Redesigning a minibinder against a cotton bHLH121-like transcription factor

The target was transcription factor bHLH121-like isoform X2 from Gossypium hirsutum.

Target sequence: MDHQWKPNDFSMPAAADLDPSNPEPRQRQEMEATDPIAARKVQKADREKLRRDKLNEQFVELGNTLDPDRPKNDKVTILVDTTQMLKDLTVEVNRLRAECSSLTEESRELTQEKNEL

Starting binder sequence: SKEKKQKAILDIIDEILDEIKDILDEADDDDDDDEDIRFLLKFLLRMAKELKKKVKNIIKKNEMTDEEIEIIIRILKIKKMLVRILKMMIDDDD

Predicted starting complex, target first:
């Protein structure tokens, strides 16, 4: 099992491979075990399917993290939504930072007014 | 304690920075199929560096609120998940 994934595997429409426990590839592997070339092809295909299934699981997990109430099956949509959420959360941190700084200044002013009495 | 959470945030940011750098150092710059992924990773790297600078400044002023901590942790969780996905998309399993 010394073959490596090639980066080009990413361009395949892998979104349909959601079940890593599909027994059909294992049955194919057993049927073809008497032909060494065919057996090697089935073993490679099984590893590639497992990789795609794991990647799909990561996308599903990410989509659920973004919005658990709305299922997302399109990887491009998930990535775009992820970028937008990171931007929105950053804006929210900036807003909270500004609010905190404003409250700190108000507290300093109130303390100064008390000391001047 | 806020100080423990603040240190954990900085440690997580450093972990994300190191992971992205390792991915980019191992990536083949001439592989056109992965160019968009490398670009997104470089964007995430820049964002994480900027977040680290902001967090360090807020910690120096001792002004980080519990609400800010929660949002920053969520940002970091999402970034780690995205980096993992991008690594798997680039990765040959060497």
């Amino acid at each position: 099992m010394d073959h490596q994934w090639k980066p080009n595997d990413f361009s395949m429409p892998a979104a349909a491979d959601l079940d890593p426990s599909n027994p059909e590839p294992r049955q194919r592997q057993e049927m073809e075990a008497t032909d060494p070339i065919a057996a090697r092809k089935v073993q490679k295909a099984d590893r590639e399917k497992l990789r795609r299934d794991k990647l799909n699981e990561q996308f599903v997990e990410l989509g659920n993290t973004l919005d658990p109430d709305r299922p997302k099956n399109d990887k491009v949509t998930i990535l775009v939504d992820t970028t937008q959420m990171l931007k929105d959360l950053t804006v929210e941190v900036n807003r909270l930072r500004a609010e905190c700084s404003s409250l700190t200044e108000e507290s300093r002013e109130l303390t100064q007014e008390k000391n001047e009495l | 304690s806020k100080e423990k959470k603040q240190k954990a945030i900085l440690d997580i940011i450093d972990e994300i920075l190191d992971e992205i750098k390792d991915i980019l150092d191992e990536a083949d710059d001439d592989d056109d199929d992965d160019e968009d992924i490398r670009f997104l990773l470089k964007f995430l790297l820049r964002m994480a560096k900027e977040l680290k600078k902001k967090v360090k400044n807020i910690i120096k002023k001792n002004e980080m609120t519990d609400e800010e901590i929660e949002i920053i942790i969520r940002i970091l969780k999402i970034k780690k998940m995205l980096v993992r996905i991008l690594k798997m998309m680039i990765d040959d399993d060497d």

All structures and effects on binding described here came from computational prediction, not from experiments at the bench.

The first step, I58->A in the binder's second helix, was predicted to be highly advantageous. Both isoleucine and alanine lay against target R97. Nearby, binder E63 gained a contact with target C100, while binder E68 lost one with target L96. The smaller side chain may have let this end of the binder settle more comfortably around the arginine. This variant became the template, the best design so far, on which further substitutions were made and against which they were judged.

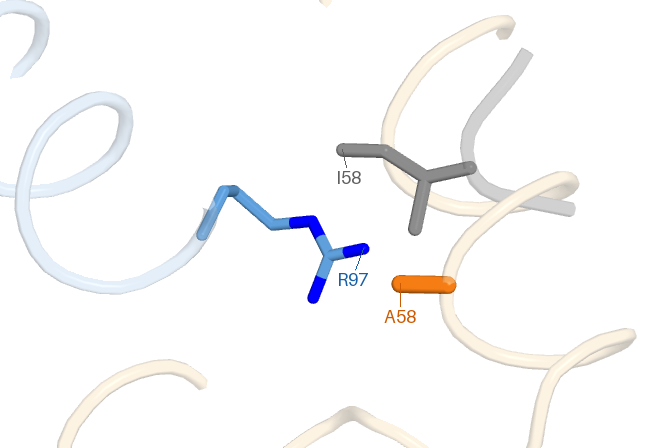
I58->A beside target R97, with the old side chain in gray, the new one in orange and target residues in blue. Each close-up shows one of several predicted models, with close polar atoms joined by dashes; some don't hold up in repeat predictions, and the text doesn't count them.

With R74->L/D91->E, predicted binding was essentially unchanged. At position 74 in the binder's third helix, leucine touched target L89 just as arginine had, suggesting that this contact needed only a stretch of hydrocarbon. Neither acid at position 91 had a lasting contact with the target. The template was kept.

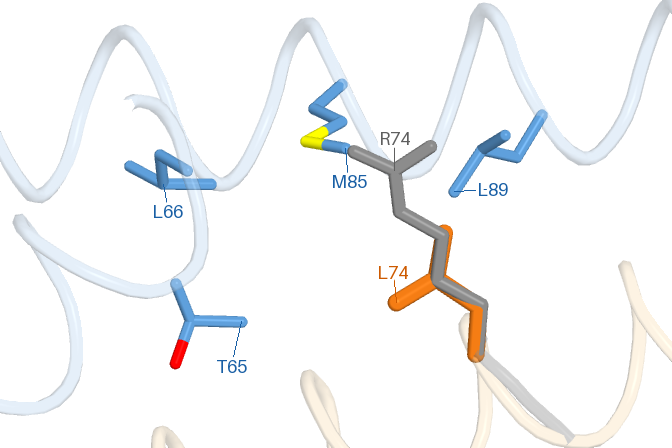
R74->L with target T65, L66, M85 and L89.

M81->V, also in the third helix, was predicted to be severely damaging. The methionine had rested against target E61, L62 and T65, whereas the valine variant could not be placed on the target with confidence. Valine may have been too short to fill this space, and the substitution was discarded.

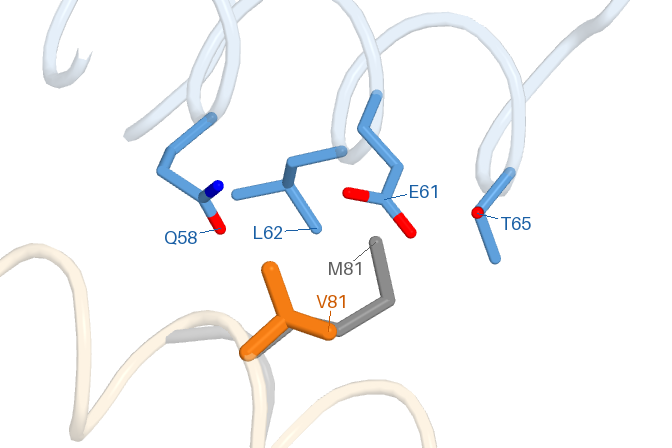
M81->V, overlaid on the template's pose, with target Q58, E61, L62 and T65.

M88->L ranked lower than the template. Near the end of the third helix, methionine had reached target K54, L55 and Q58, but leucine reached only the first two. Farther away, binder E63 lost a backbone hydrogen bond to target R97. A long, unbranched side chain seemed to span this patch better, so M88 stayed.

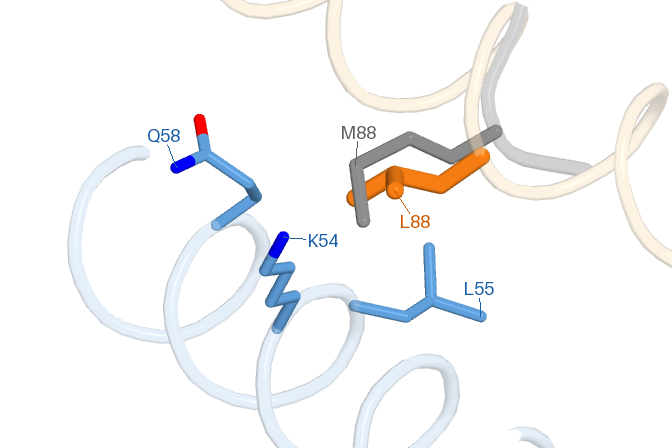
M88->L with target K54, L55 and Q58.

For D36->E/E63->L, the predicted effect was negative. Position 36 had no consistent target contact with either residue. Binder E63, in the loop between the second and third helices, had formed a salt bridge and a backbone hydrogen bond with target R97, touched C100 and hydrogen-bonded to T104. Leucine offered only nonpolar contact with C100 and T104, and binder E68 lost its own salt bridge to R97 as well. New contacts from binder T65, E68 and I72 apparently did not make up for leaving the arginine without these acidic partners. The pair was dropped.

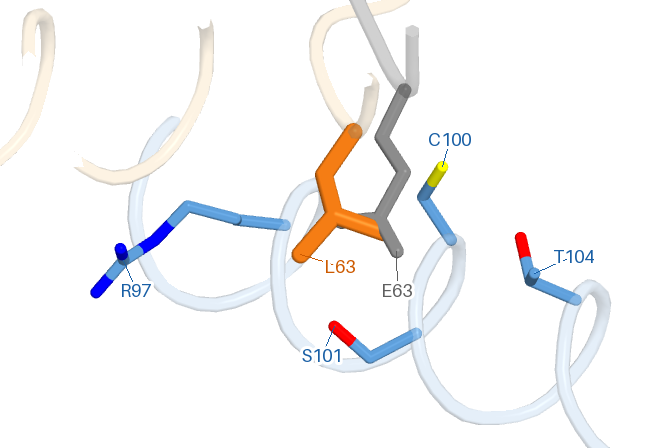
E63->L with target R97, C100, S101 and T104.

M47->I greatly reduced predicted binding. This methionine in the second helix had only grazed target L86 and T90, and isoleucine made no stable contact. So small a loss did not explain so large an effect, although a branched side chain might have disturbed the binder's own packing. M47 was retained.

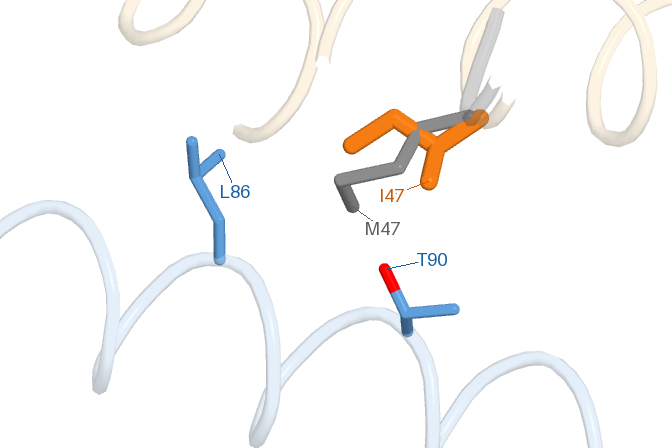
M47->I with target L86 and T90.

M88->K/M89->Y ranked far lower and was rejected. In the template, both methionines touched target L55, and M88 also met K54 and Q58. The variant had no reliable bound arrangement. Lysine could have brought a positive charge too near target K54, or the rigid tyrosine ring could have fitted poorly, but the two effects could not be separated.

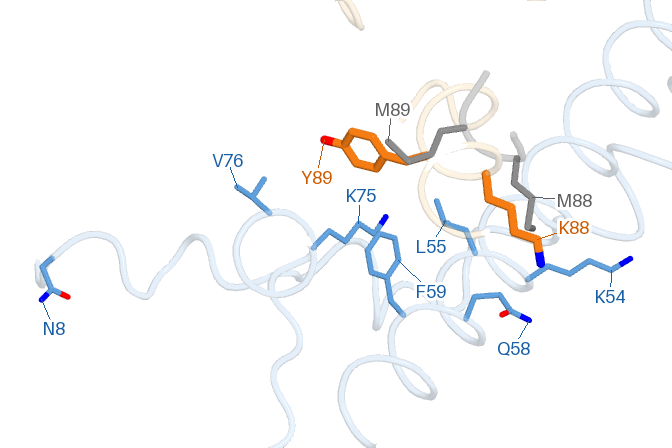
M88->K/M89->Y with target N8, K54, L55, Q58, F59, K75 and V76.

M81->N/D94->L was far inferior by the score, and it too was set aside. Binder D94, at the chain's end, had not engaged the target, while M81 had covered target E61, L62 and T65. With the variant's placement uncertain, no new contacts could be assigned. A short, polar asparagine facing the hydrophobic L62 was the likelier cause, though it was not tried alone.

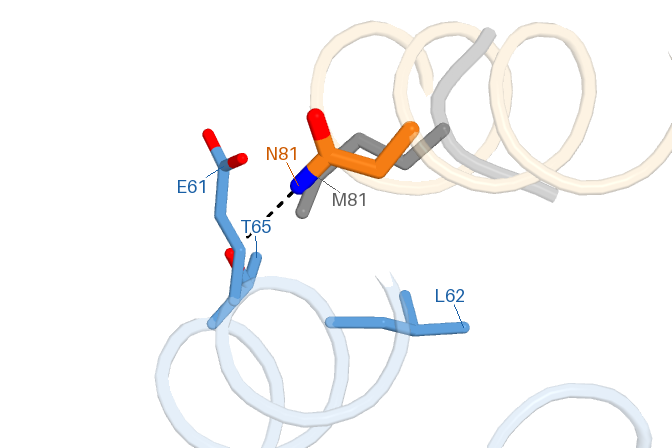
M81->N with target E61, L62 and T65.

K54->Q/D92->A improved predicted binding. At position 54 in the binder's second helix, glutamine kept the hydrogen bond that lysine had made to target N94. Position 92 stayed clear of the target before and after. The contacts therefore left the gain unexplained. Removing a positive charge near target R97 might have helped, as might alanine's preference for helices. Both substitutions entered the template.

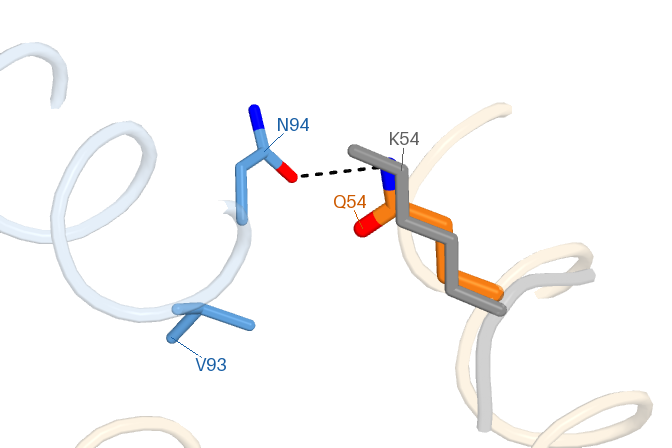
K54->Q with target V93 and N94.

The next step, E68->L/R74->L, was predicted to be advantageous. Early in the third helix, E68 had touched target L96 and R97 and formed a salt bridge with the latter. Leucine gave up the bridge, kept both contacts and added target V93, while L74 continued to meet target L89. Binder F43 also gained a contact with target T83, and binder N57 a hydrogen bond to R97, although binder K61 now lay close to that arginine's like charge.

Since R74->L had made little difference in its earlier pairing, better coverage of the hydrophobic V93 and L96 by L68 was a plausible explanation, but not an isolated one. The pair was carried forward in the new template.

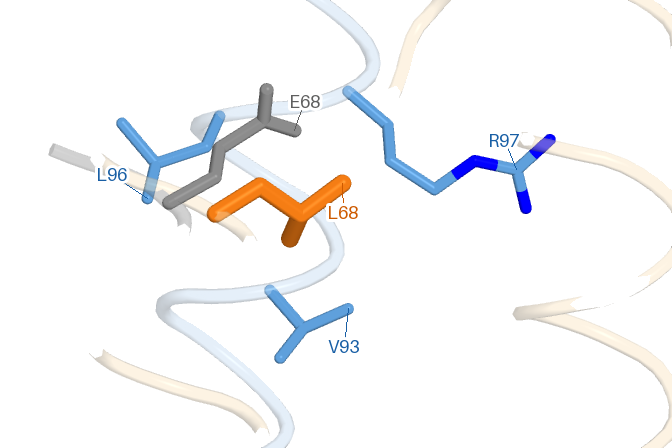
E68->L with target V93, L96 and R97.

N57->D was predicted to be tolerated, without a clear gain. This second-helix residue still leaned on target R97, exchanging a hydrogen bond for a salt bridge. An exposed charge pair often adds little, because both partners must give up favorable contacts with water. The template kept its asparagine.

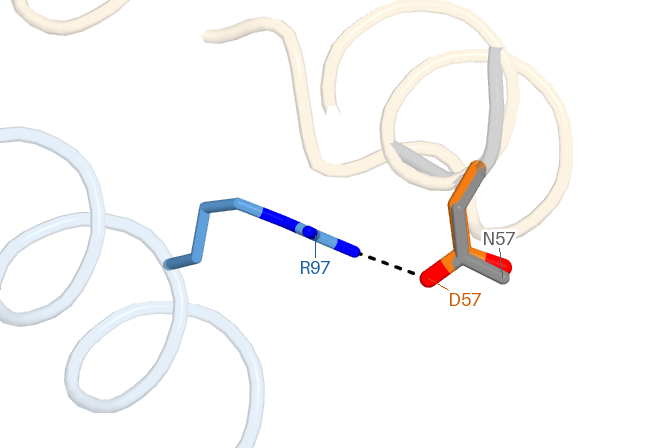
N57->D beside target R97.

E35->P/M81->I left predicted binding about where it was. Position 35 did not engage the target in either form. Isoleucine at 81 held on to target E61 and L62 but lost T65, which binder K77 picked up. Binder I85 gained target L55, and binder M89 lost target F59. Set beside the valine and asparagine variants, this suggested that position 81 needed a sufficiently large hydrophobic residue, although the template had changed in the meantime. Neither substitution was adopted.

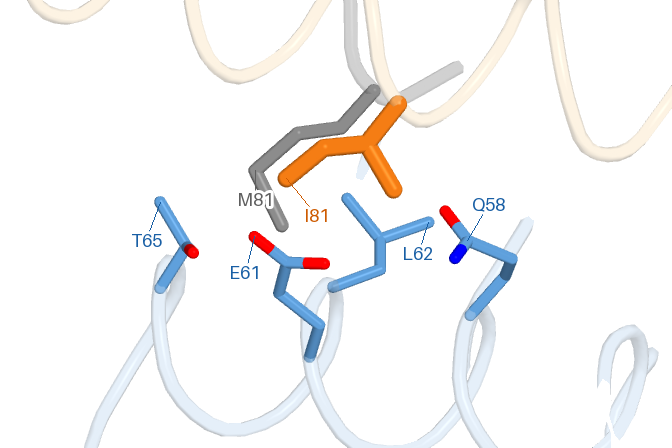
M81->I with target Q58, E61, L62 and T65.

Q54->W was inferior by the score. Tryptophan kept the hydrogen bond to target N94 and added contacts with V93 and R97. Binder E63 gained a hydrogen bond to target S101 and binder R84 a salt bridge to target E61, while binder F43 lost target T83. The bulky ring may have shifted the binder unfavorably, but the contacts gave no clear reason. More contacts did not mean a better prediction, and Q54 remained.

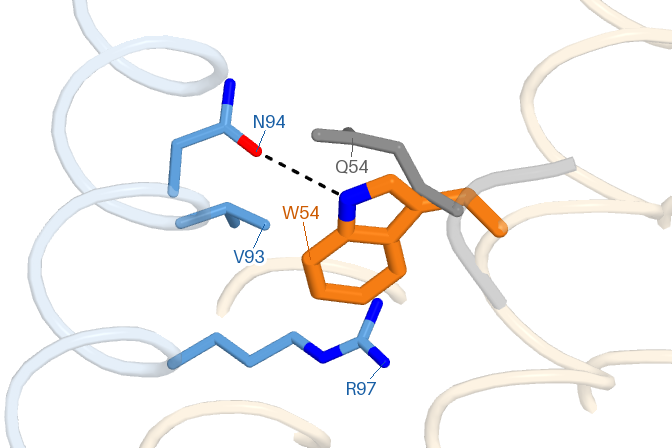
Q54->W with target V93, N94 and R97.

The predicted effect of D33->S/I71->Y was neutral. Position 33 made no regular contact either way. In the third helix, I71 had touched target L89, E92 and V93, and tyrosine kept the first two while trading V93 for L96. One hydrophobic contact seemed to stand in for another, and the template was left as it was.

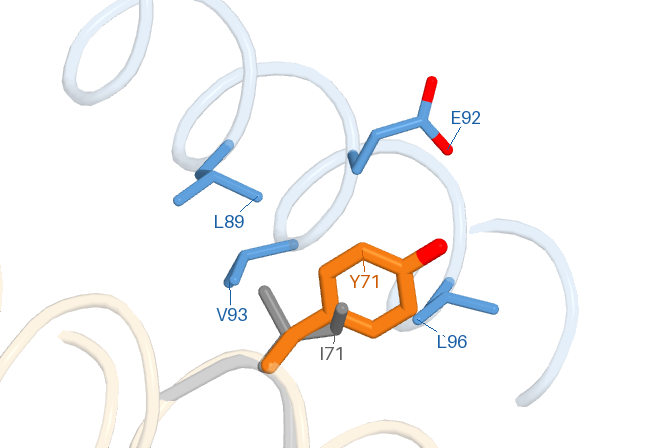
I71->Y with target L89, E92, V93 and L96.

With Q54->K/M89->L, predicted binding was sharply reduced. The restored lysine still hydrogen-bonded to target N94, and binder E63 gained interactions with target S101. However, binder M89 had been reaching target L18, L55 and F59, and leucine retained only L55. Losing that hydrophobic cluster probably mattered, though the return to lysine could also have contributed. The variant was not kept.

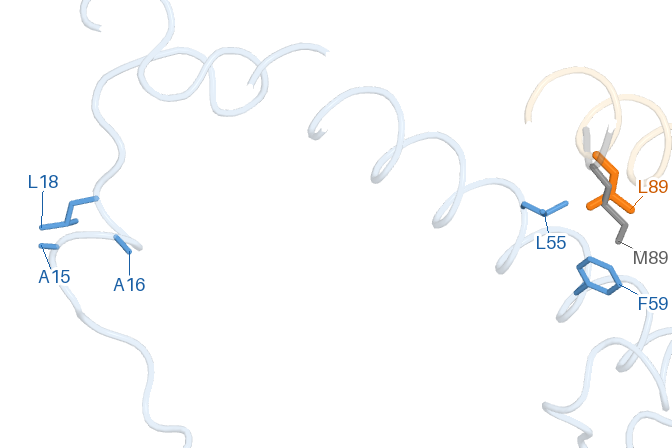
M89->L with target A15, A16, L18, L55 and F59.

I37->N/L82->V was predicted to be tolerated. Neither residue at position 37 settled against the target. In the third helix, valine preserved the leucine's contact with target T82 and added L62, so a smaller hydrophobic residue appeared sufficient here. With no clear benefit, the template stood.

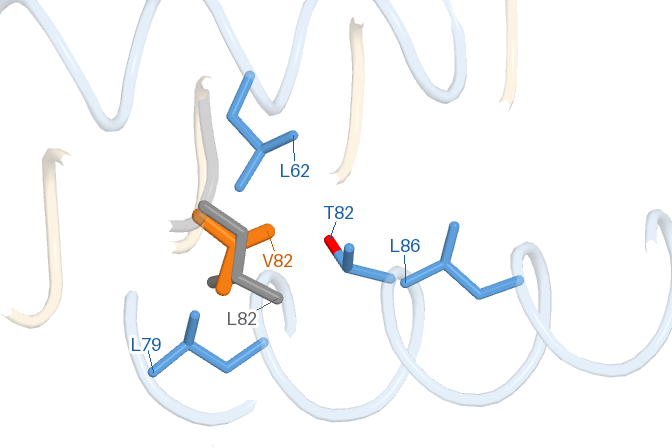
L82->V with target L62, L79, T82 and L86.

Q54->Y/M89->W was predicted to be strongly damaging. Tyrosine replaced the hydrogen bond to target N94 with one to the backbone of V93, and lay against V93 and R97. Tryptophan at 89 kept target L55 and F59 and added K75 and L79, but lost L18. Binder E63 gained interactions with target R97 and S101, whereas binder L68 lost L96 and R97, and binder R84 lost Q58. The two large rings may have displaced the third helix, with neither one separately to blame. Both were rejected.

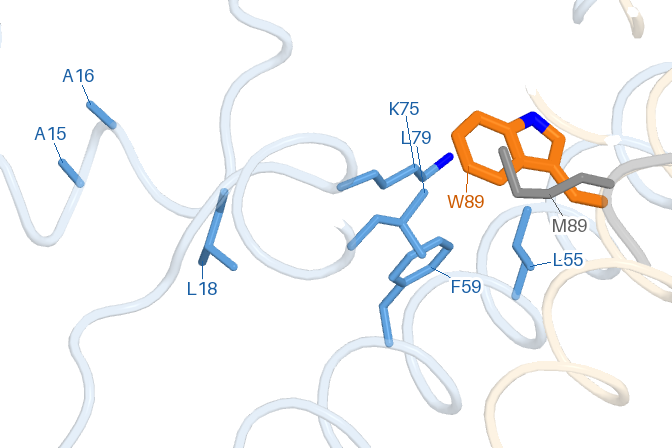
M89->W with target A15, A16, L18, L55, F59, K75 and L79.

The best design overall combined K54->Q/I58->A/E68->L/R74->L/D92->A. It ranked far higher than the starting binder, and its interface was predicted with confidence.

Final binder sequence: SKEKKQKAILDIIDEILDEIKDILDEADDDDDDDEDIRFLLKFLLRMAKELKKQVKNAIKKNEMTDELIEIIILILKIKKMLVRILKMMIDADD

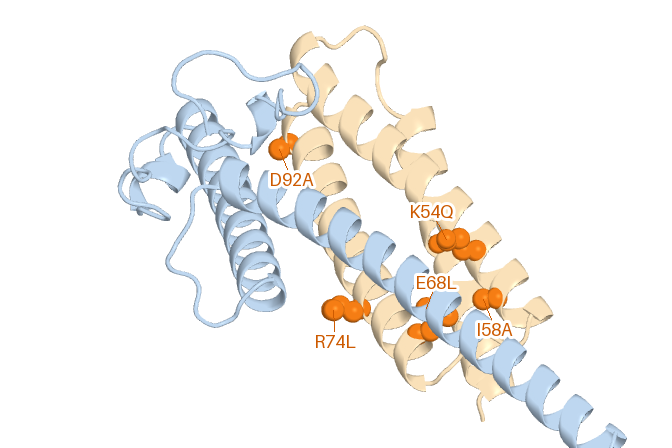
The final complex, with the target in pale blue, the binder in pale orange and side chains that differ from the start as orange spheres.

Against this target, the predictions favored a long hydrophobic face on the binder's third helix. Binder L68, I71, L74 and I75 together covered target L89, V93 and L96. Binder I78 and L82 met the stretch from target T82 to L86, and binder M81, I85, M88 and M89 covered the region around target L55, Q58, F59 and L62. Flexible methionines were the preferred residues at binder positions 88 and 89, and also at 47 in the second helix. Position 81 accepted methionine or isoleucine, and there appeared to be room for tyrosine at 71 and valine at 82.

Around target R97, the predictions favored a small alanine at binder position 58, an acidic residue at 63 and either asparagine or aspartate at 57. The best design also had glutamine at binder position 54, hydrogen-bonding to target N94. The modelled results argued against short side chains at 81, aromatic rings at 54, giving up the acid at 63 and replacing the methionines at 47, 88 or 89, though several of these lessons rested on paired substitutions.